# Fitting an antibody Fv to a helical surface of RecX

This site on the regulatory protein RecX from Betaproteobacteria mixes exposed aliphatic side chains with charged and amide groups, mostly on helices. A binder has to cover the greasy parts while leaving the polar groups either partnered or solvated.

Target sequence: MPMAPLTLRGKALAWLAQREHSKLELQQKLERYAQRVQANPDDIAPVIDALEAAGHLSETRFIESRVNARLSRFGNRRIEQELRAKGVAPDETLRAQLRDSELMRARRVFEAKFGRQGDRDSAESSHPASKPSPQLRARQARFLAARGFSAATVAQVLKGAGVAEEASEEEEVG

Starting Fv: VH: EVQLVESGGGLVQPGGSLRLSCAASGFYFILSAIHWVRQAPGKGLEWVAGIRLLVSKTYYADSVKGRFTISADTSKNTAYLQMNSLRAEDTAVYYCAREDPESGIALLYWGQGTLVTVSS VL: DIQMTQSPSSLSASVGDRVTITCRASQDVLLKLAWYQQKPGKAPKLLISWAYRLQSGVPSRFSGSGSGTDFTLTISSLQPEDFATYYCQQSDGGLWTFGQGTKVEIK

Structure prediction before any mutation:
């Protein structure tokens, strides 16, 4: 005799055991599963509500997990877009934190991609006479913008980059 | 690098009060859940309290409810445990710990602890 | 209030032995269970979350199993550095509970 398919609750718990989900994401997955196993889709909303009431589903934990995974690589536009696609949005407290940290995050991303001149000891062999070409600056701006950093943030990073290049950080040597 | 440093432990009489601090660095504090876990000398771990900073929600073990208050100051990246009406059985090393941001159900980062001694 | 009971309270084993520690919850905690290692004078170290998920940097000789109320930590081939006390912990429903601990002594 073939095994009966998991209930909607049982399947949802199996997914939640692997990672956090937003309500929207879990709903969409349960809709596909219910169609596949011919379960009543009207039962999905009560299952999600019960899982949230029991603490197994948490939008707060989902936002924490997703944002923590993105902060070192992306700007606020990208992070907020990804959250919105999953049916959630940061509250005012989180938005303020994201806003206050974006410039520092952008500088770290910029330095990881462009800030090293390929020489760990460049402080001794610096070449401050070199100025970035307009073409290089355009490429740098597109790189940061593509990662979701705001135009104001990109402008601030590039304005300071000439100074940062002259004071380039040592790579793994330290 | 994630760091948590507890402070504020010491000797206190029964019925007294202490405030513990957990100074945090190396992560975005508002995106964290911070917990206090204590360990009496020669005994096991006991969860005490937690705070989920994004929503300012707090949780307490029954053994400390009404006596202890967990709080945080996001401008200082510091969590606190205010301990009132202290009893001899509250004697322990108190750890602060951060939830694993990936798992959400476990404590990945721990401080080294601060000793609280409640005795006459 | 969910109670977590570990078995045994202590054990002695030789290097290379397979060690099994169990943890029982007083009610269903699904998969919201973690295992920790603690050495004397040190803070606990997370080994396993979600009953099965090995933490990055933890040796593959550690594994977790179980669901609901009955959980197991297994060390497939005990090493000298595994001398420690092990704790389980549940976090279902927002209130957290540790087991009483299992001390593993190396002969």

All structures and effects on binding here come from computational prediction, not laboratory measurement. Numbering runs sequentially along each chain, and each step mutates the baseline, meaning the best design so far.

## 1. Light K32S

Light K32 lies against target H56, close to the positive target R61. Relative to the baseline, K32S makes the Fv a better predicted binder. Serine only grazes H56, which light W50 now contacts. Relief of charge repulsion is the likely reason, and K32S is carried forward.

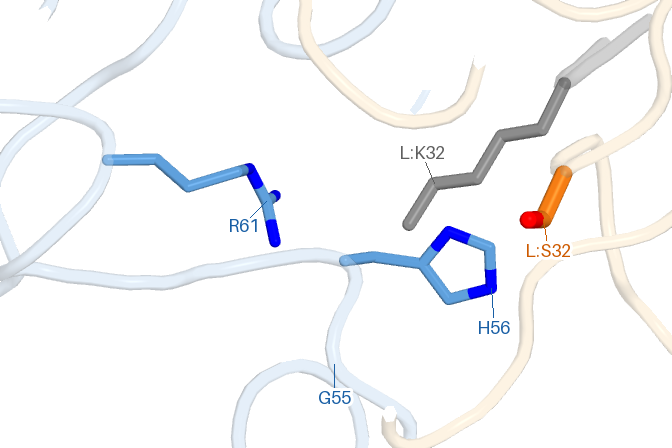
Light K32S near target H56 and R61, with the old side chain gray, the new one orange and target residues blue. In every panel, a dashed line is a polar contact in that particular model; the text follows the consensus of the predictions, so the two can differ.

## 2. Heavy L31H

Heavy L31 touches target V67, N68 and L94, and its backbone hydrogen-bonds to N68. With L31H, engagement will likely be severely impaired. No reliable binding geometry emerges, perhaps because a polar ring suits this largely aliphatic patch poorly.

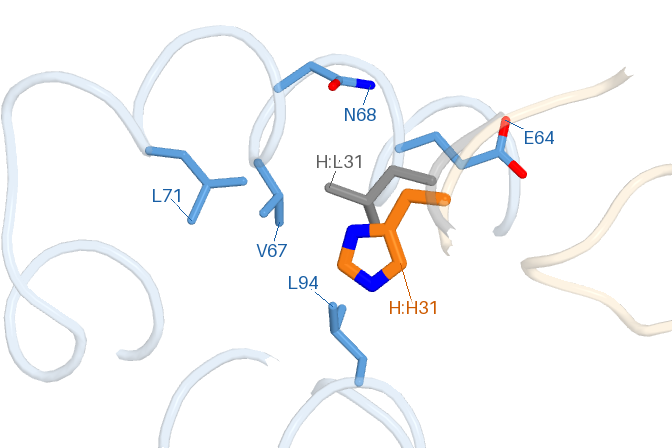
Heavy L31H overlaid on the baseline pose, with target V67, N68 and L94.

## 3. Heavy Y28L/R98Q

Heavy Y28 rests on target L71, while heavy R98 brushes target N68. For Y28L/R98Q, predicted affinity falls. Leucine keeps L71 and reaches target Q97, glutamine finds no lasting partner, and heavy L31 loses its hydrogen bond. Either mutation could be responsible.

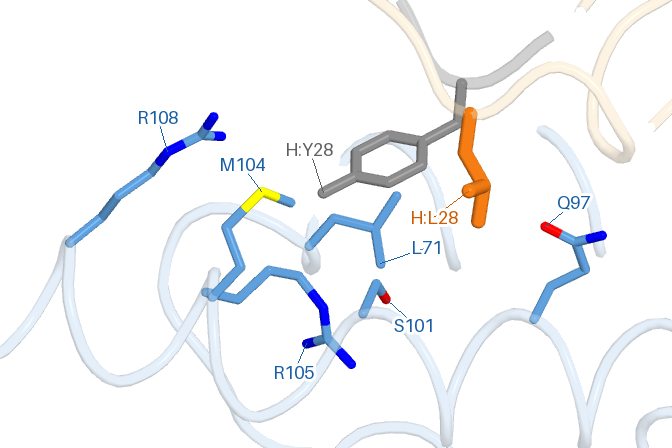
Heavy Y28L with target L71 and Q97.

## 4. Heavy R52E/light D92F

Heavy R52 contacts target T60 and R61 and forms a salt bridge with E64; light D92 skims target A54. R52E/D92F makes the Fv a far poorer predicted binder, with no dependable pose. Glutamate facing E64 plausibly turns attraction into repulsion, though the effect of D92F cannot be separated.

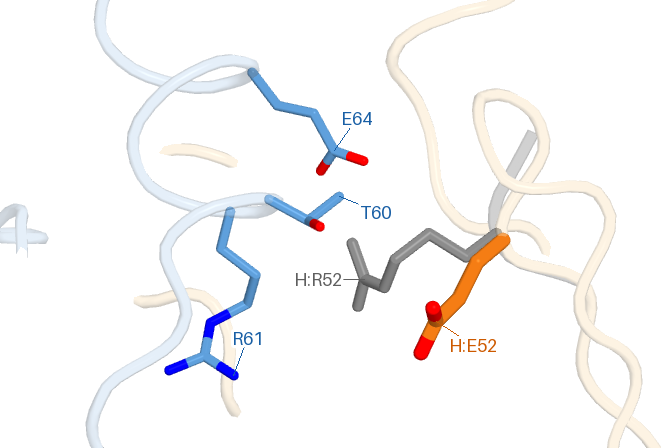
Heavy R52E overlaid on the baseline pose, with target T60, R61 and E64.

## 5. Heavy L31V/S32G

Heavy L31 sits against target V67, N68 and L94, and heavy S32 just reaches target E64. If the Fv takes on L31V/S32G, engagement will likely be enhanced. Valine contacts E64 and N68, and heavy L54 and P101 also settle against E64, although P101 loses its hydrogen bond to target S65. Smaller residues may let the loops reseat. Both mutations enter the baseline.

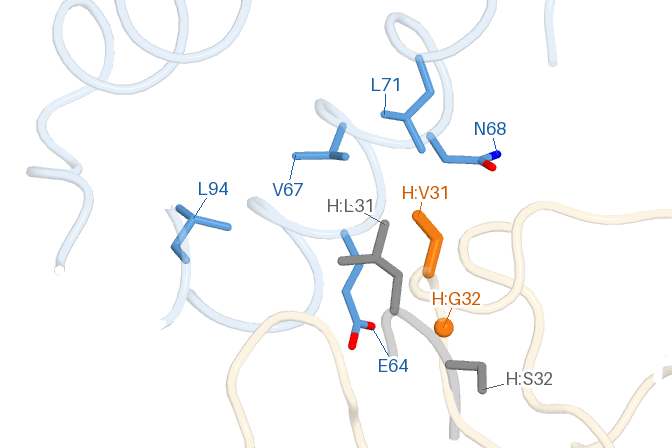
Heavy L31V/S32G with target E64, V67 and N68.

## 6. Heavy G32T

Heavy G32 has only glancing contact with target E64. With G32T, computed affinity decreases. Threonine grazes target E64 and N68, and heavy V31 gains contacts, but heavy L54 leaves target V67 and heavy P101 leaves E64. A side chain here may hinder the seating of neighbouring loops.

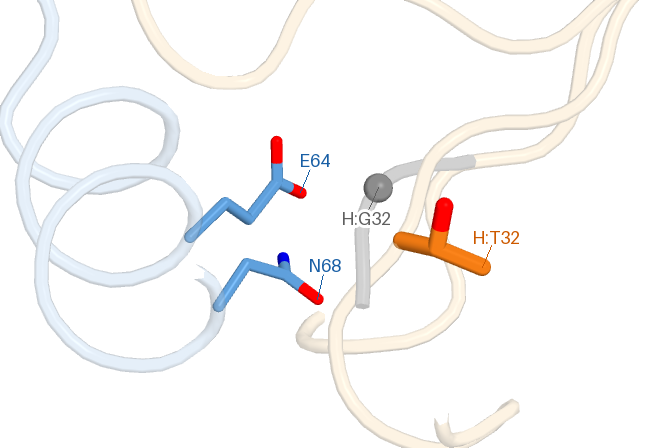
Heavy G32T with target E64 and N68.

## 7. Light V29I

Light V29 lies at the edge of target H56. V29I makes the Fv a roughly equivalent predicted binder. Isoleucine is just as peripheral, so its extra carbon probably has little to bury. The baseline keeps valine.

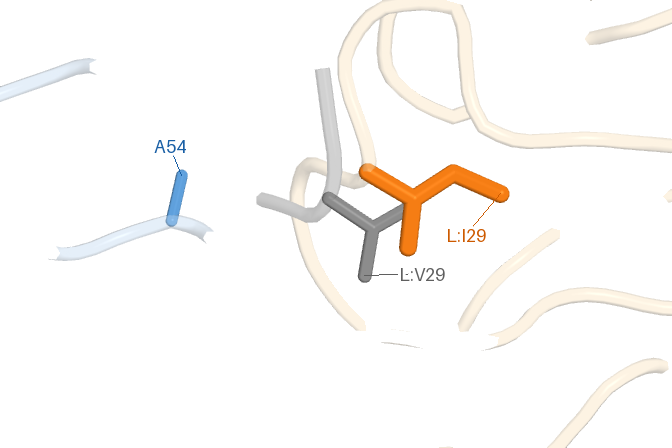
Light V29I with target A54.

## 8. Heavy Y28Q

Heavy Y28 now covers target L71 and S72. With Y28Q, engagement will likely be impaired. Glutamine still meets L71, joined by heavy I30, but a flexible amide presumably covers leucine less well than an aromatic ring does.

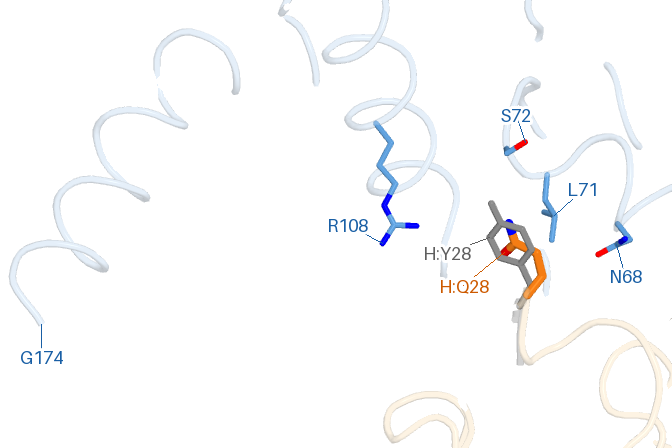
Heavy Y28Q with target L71 and S72.

## 9. Heavy L53H

The backbone of heavy L53 hydrogen-bonds to target Q97. For L53H, predicted affinity drops sharply. Histidine holds no persistent contact, and heavy L54 shifts from target V67 to T60. Leucine may help shape the loop so that its backbone can reach Q97.

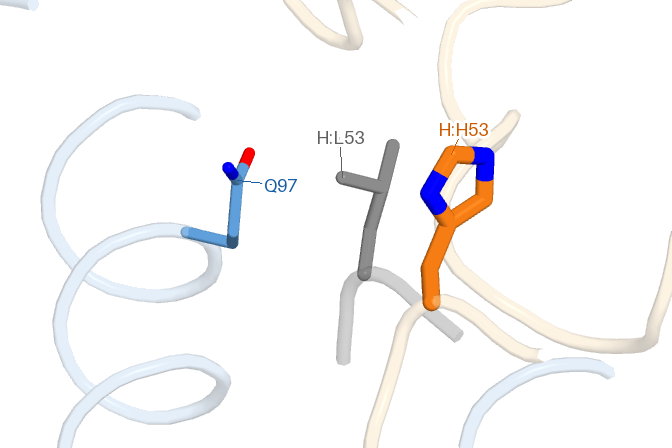
Heavy L53H with target Q97.

## 10. Heavy I30L/light L30V

Heavy I30 touches target Q97, and light L30 touches target A54 and H56. I30L/L30V makes the Fv a much poorer predicted binder. Leucine keeps Q97 and valine meets target L13 and H56, but the pose moves: heavy I105 leaves target R61, and heavy E99 approaches the like-charged target E64. Side-chain shape seems to matter, though neither mutation is tested alone.

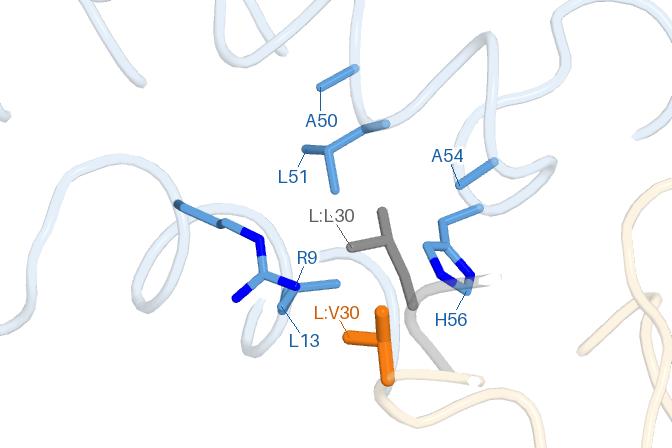
Light L30V with target L13, A54 and H56.

## 11. Heavy G104Y

Heavy G104 has no consistent target partner. If the Fv takes on G104Y, engagement will likely be greatly impaired. The complex cannot be placed reliably, and direct contacts don't explain why. The loop may need glycine's small size or backbone freedom.

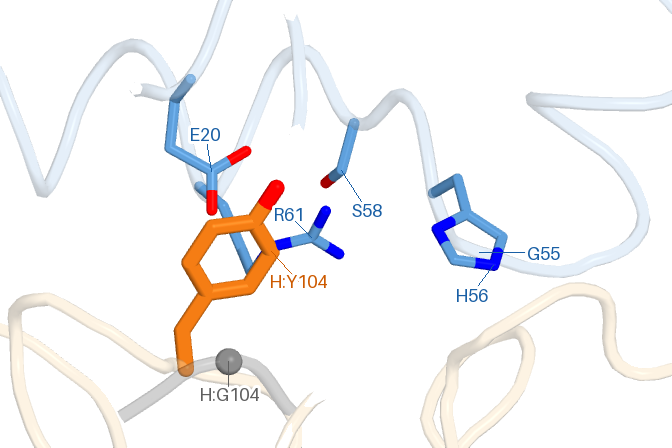
Heavy G104Y overlaid on the baseline pose, with target H56, S58 and R61.

## 12. Light W50I

Light W50 spans target L16 and H56. With W50I, modelled affinity falls far below the baseline, and the docking becomes uncertain. Isoleucine probably cannot bridge those residues as the broad indole ring does.

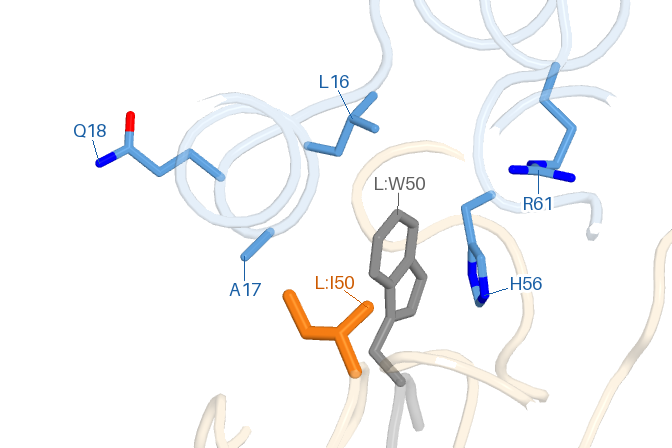
Light W50I with target L16, A17 and H56.

## 13. Heavy V31N

Heavy V31 nestles against target E64 and N68. V31N makes the Fv a far poorer predicted binder, without a trustworthy pose. Asparagine is close to valine in size, so this result, like histidine earlier, suggests that the position needs a nonpolar side chain.

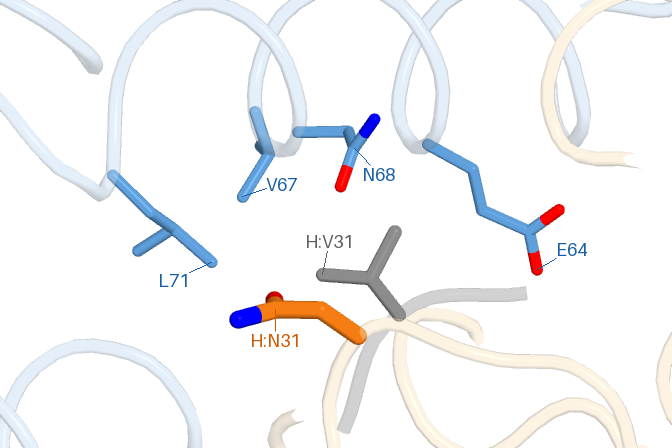
Heavy V31N overlaid on the baseline pose, with target E64, V67 and N68.

## 14. Heavy I105D

Heavy I105 leans on target R61. With I105D, engagement will likely be badly impaired, and no convincing complex forms in the prediction. Aspartate could in principle pair with arginine, but the useful interaction here is probably nonpolar packing, and burying a carboxylate is costly.

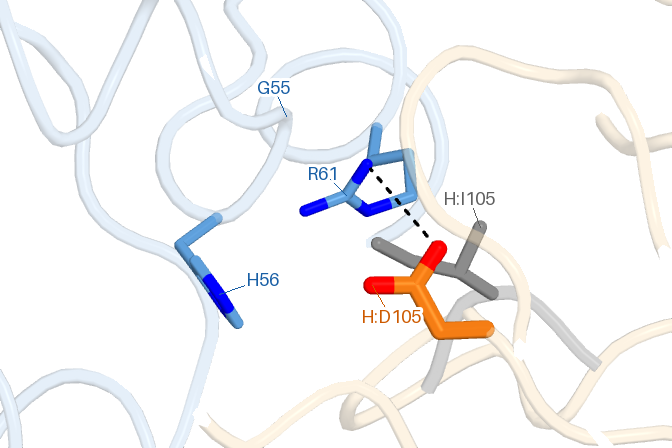
Heavy I105D with target H56 and R61.

## 15. Light V29S/L31S

Light V29 brushes target H56, while the backbone of light L31 hydrogen-bonds to it. For V29S/L31S, predicted affinity decreases. Light S29 loses touch, light S31 only grazes H56, and light L30 comes off it too. The serines may loosen the loop, but their individual shares are unknown.

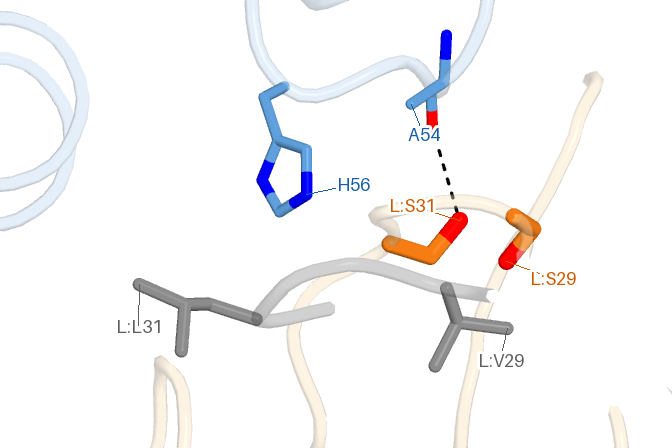
Light V29S/L31S near target A54 and H56, with the baseline overlaid on the variant's pose.

## 16. Heavy V31L

Heavy V31 contacts target E64 and N68. Relative to the baseline, V31L makes the Fv a better predicted binder. Leucine keeps both contacts and adds target V67, while heavy I30 gains target L94 and heavy R52 regains target R61. The longer side chain likely fills the patch more fully, and it is kept.

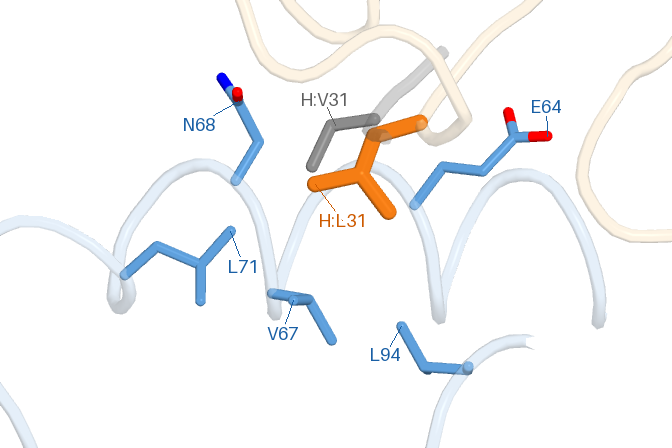
Heavy V31L with target E64, V67 and N68.

## What the predictions favor

The best design overall comes from step 16: VH: EVQLVESGGGLVQPGGSLRLSCAASGFYFILGAIHWVRQAPGKGLEWVAGIRLLVSKTYYADSVKGRFTISADTSKNTAYLQMNSLRAEDTAVYYCAREDPESGIALLYWGQGTLVTVSS VL: DIQMTQSPSSLSASVGDRVTITCRASQDVLLSLAWYQQKPGKAPKLLISWAYRLQSGVPSRFSGSGSGTDFTLTISSLQPEDFATYYCQQSDGGLWTFGQGTKVEIK

It differs from the start by light K32S and heavy S32G, and is predicted to bind far better, with a confidently modelled interface. Because restoring heavy L31 improves on step 5, the gain at that step points to S32G.

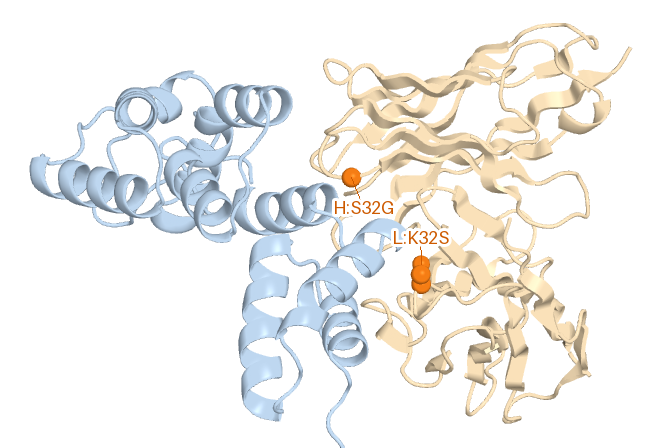
The final complex, with the target pale blue, the binder pale orange and the changed positions, light K32S and heavy S32G, as orange spheres.

On the heavy chain, the predictions favor leucine at 31 against target V67 and N68, tyrosine at 28 over target L71, and arginine at 52 opposite target E64. Aliphatic heavy I30, L54, V55 and I105 extend that surface, apparently supported by heavy L53. Glycine is the preferred residue among those tried at heavy 32 and 104.

On the light chain, they favor a broad aromatic at 50 and a hydrophobic stretch at 29–31 around target H56, with a small neutral residue at 32. Light R53 adds hydrogen bonds to the backbone of target A17 and Q18.

They disfavor like charges near target R61 or E64, polar replacements for the hydrophobic residues, and added bulk at the two glycines.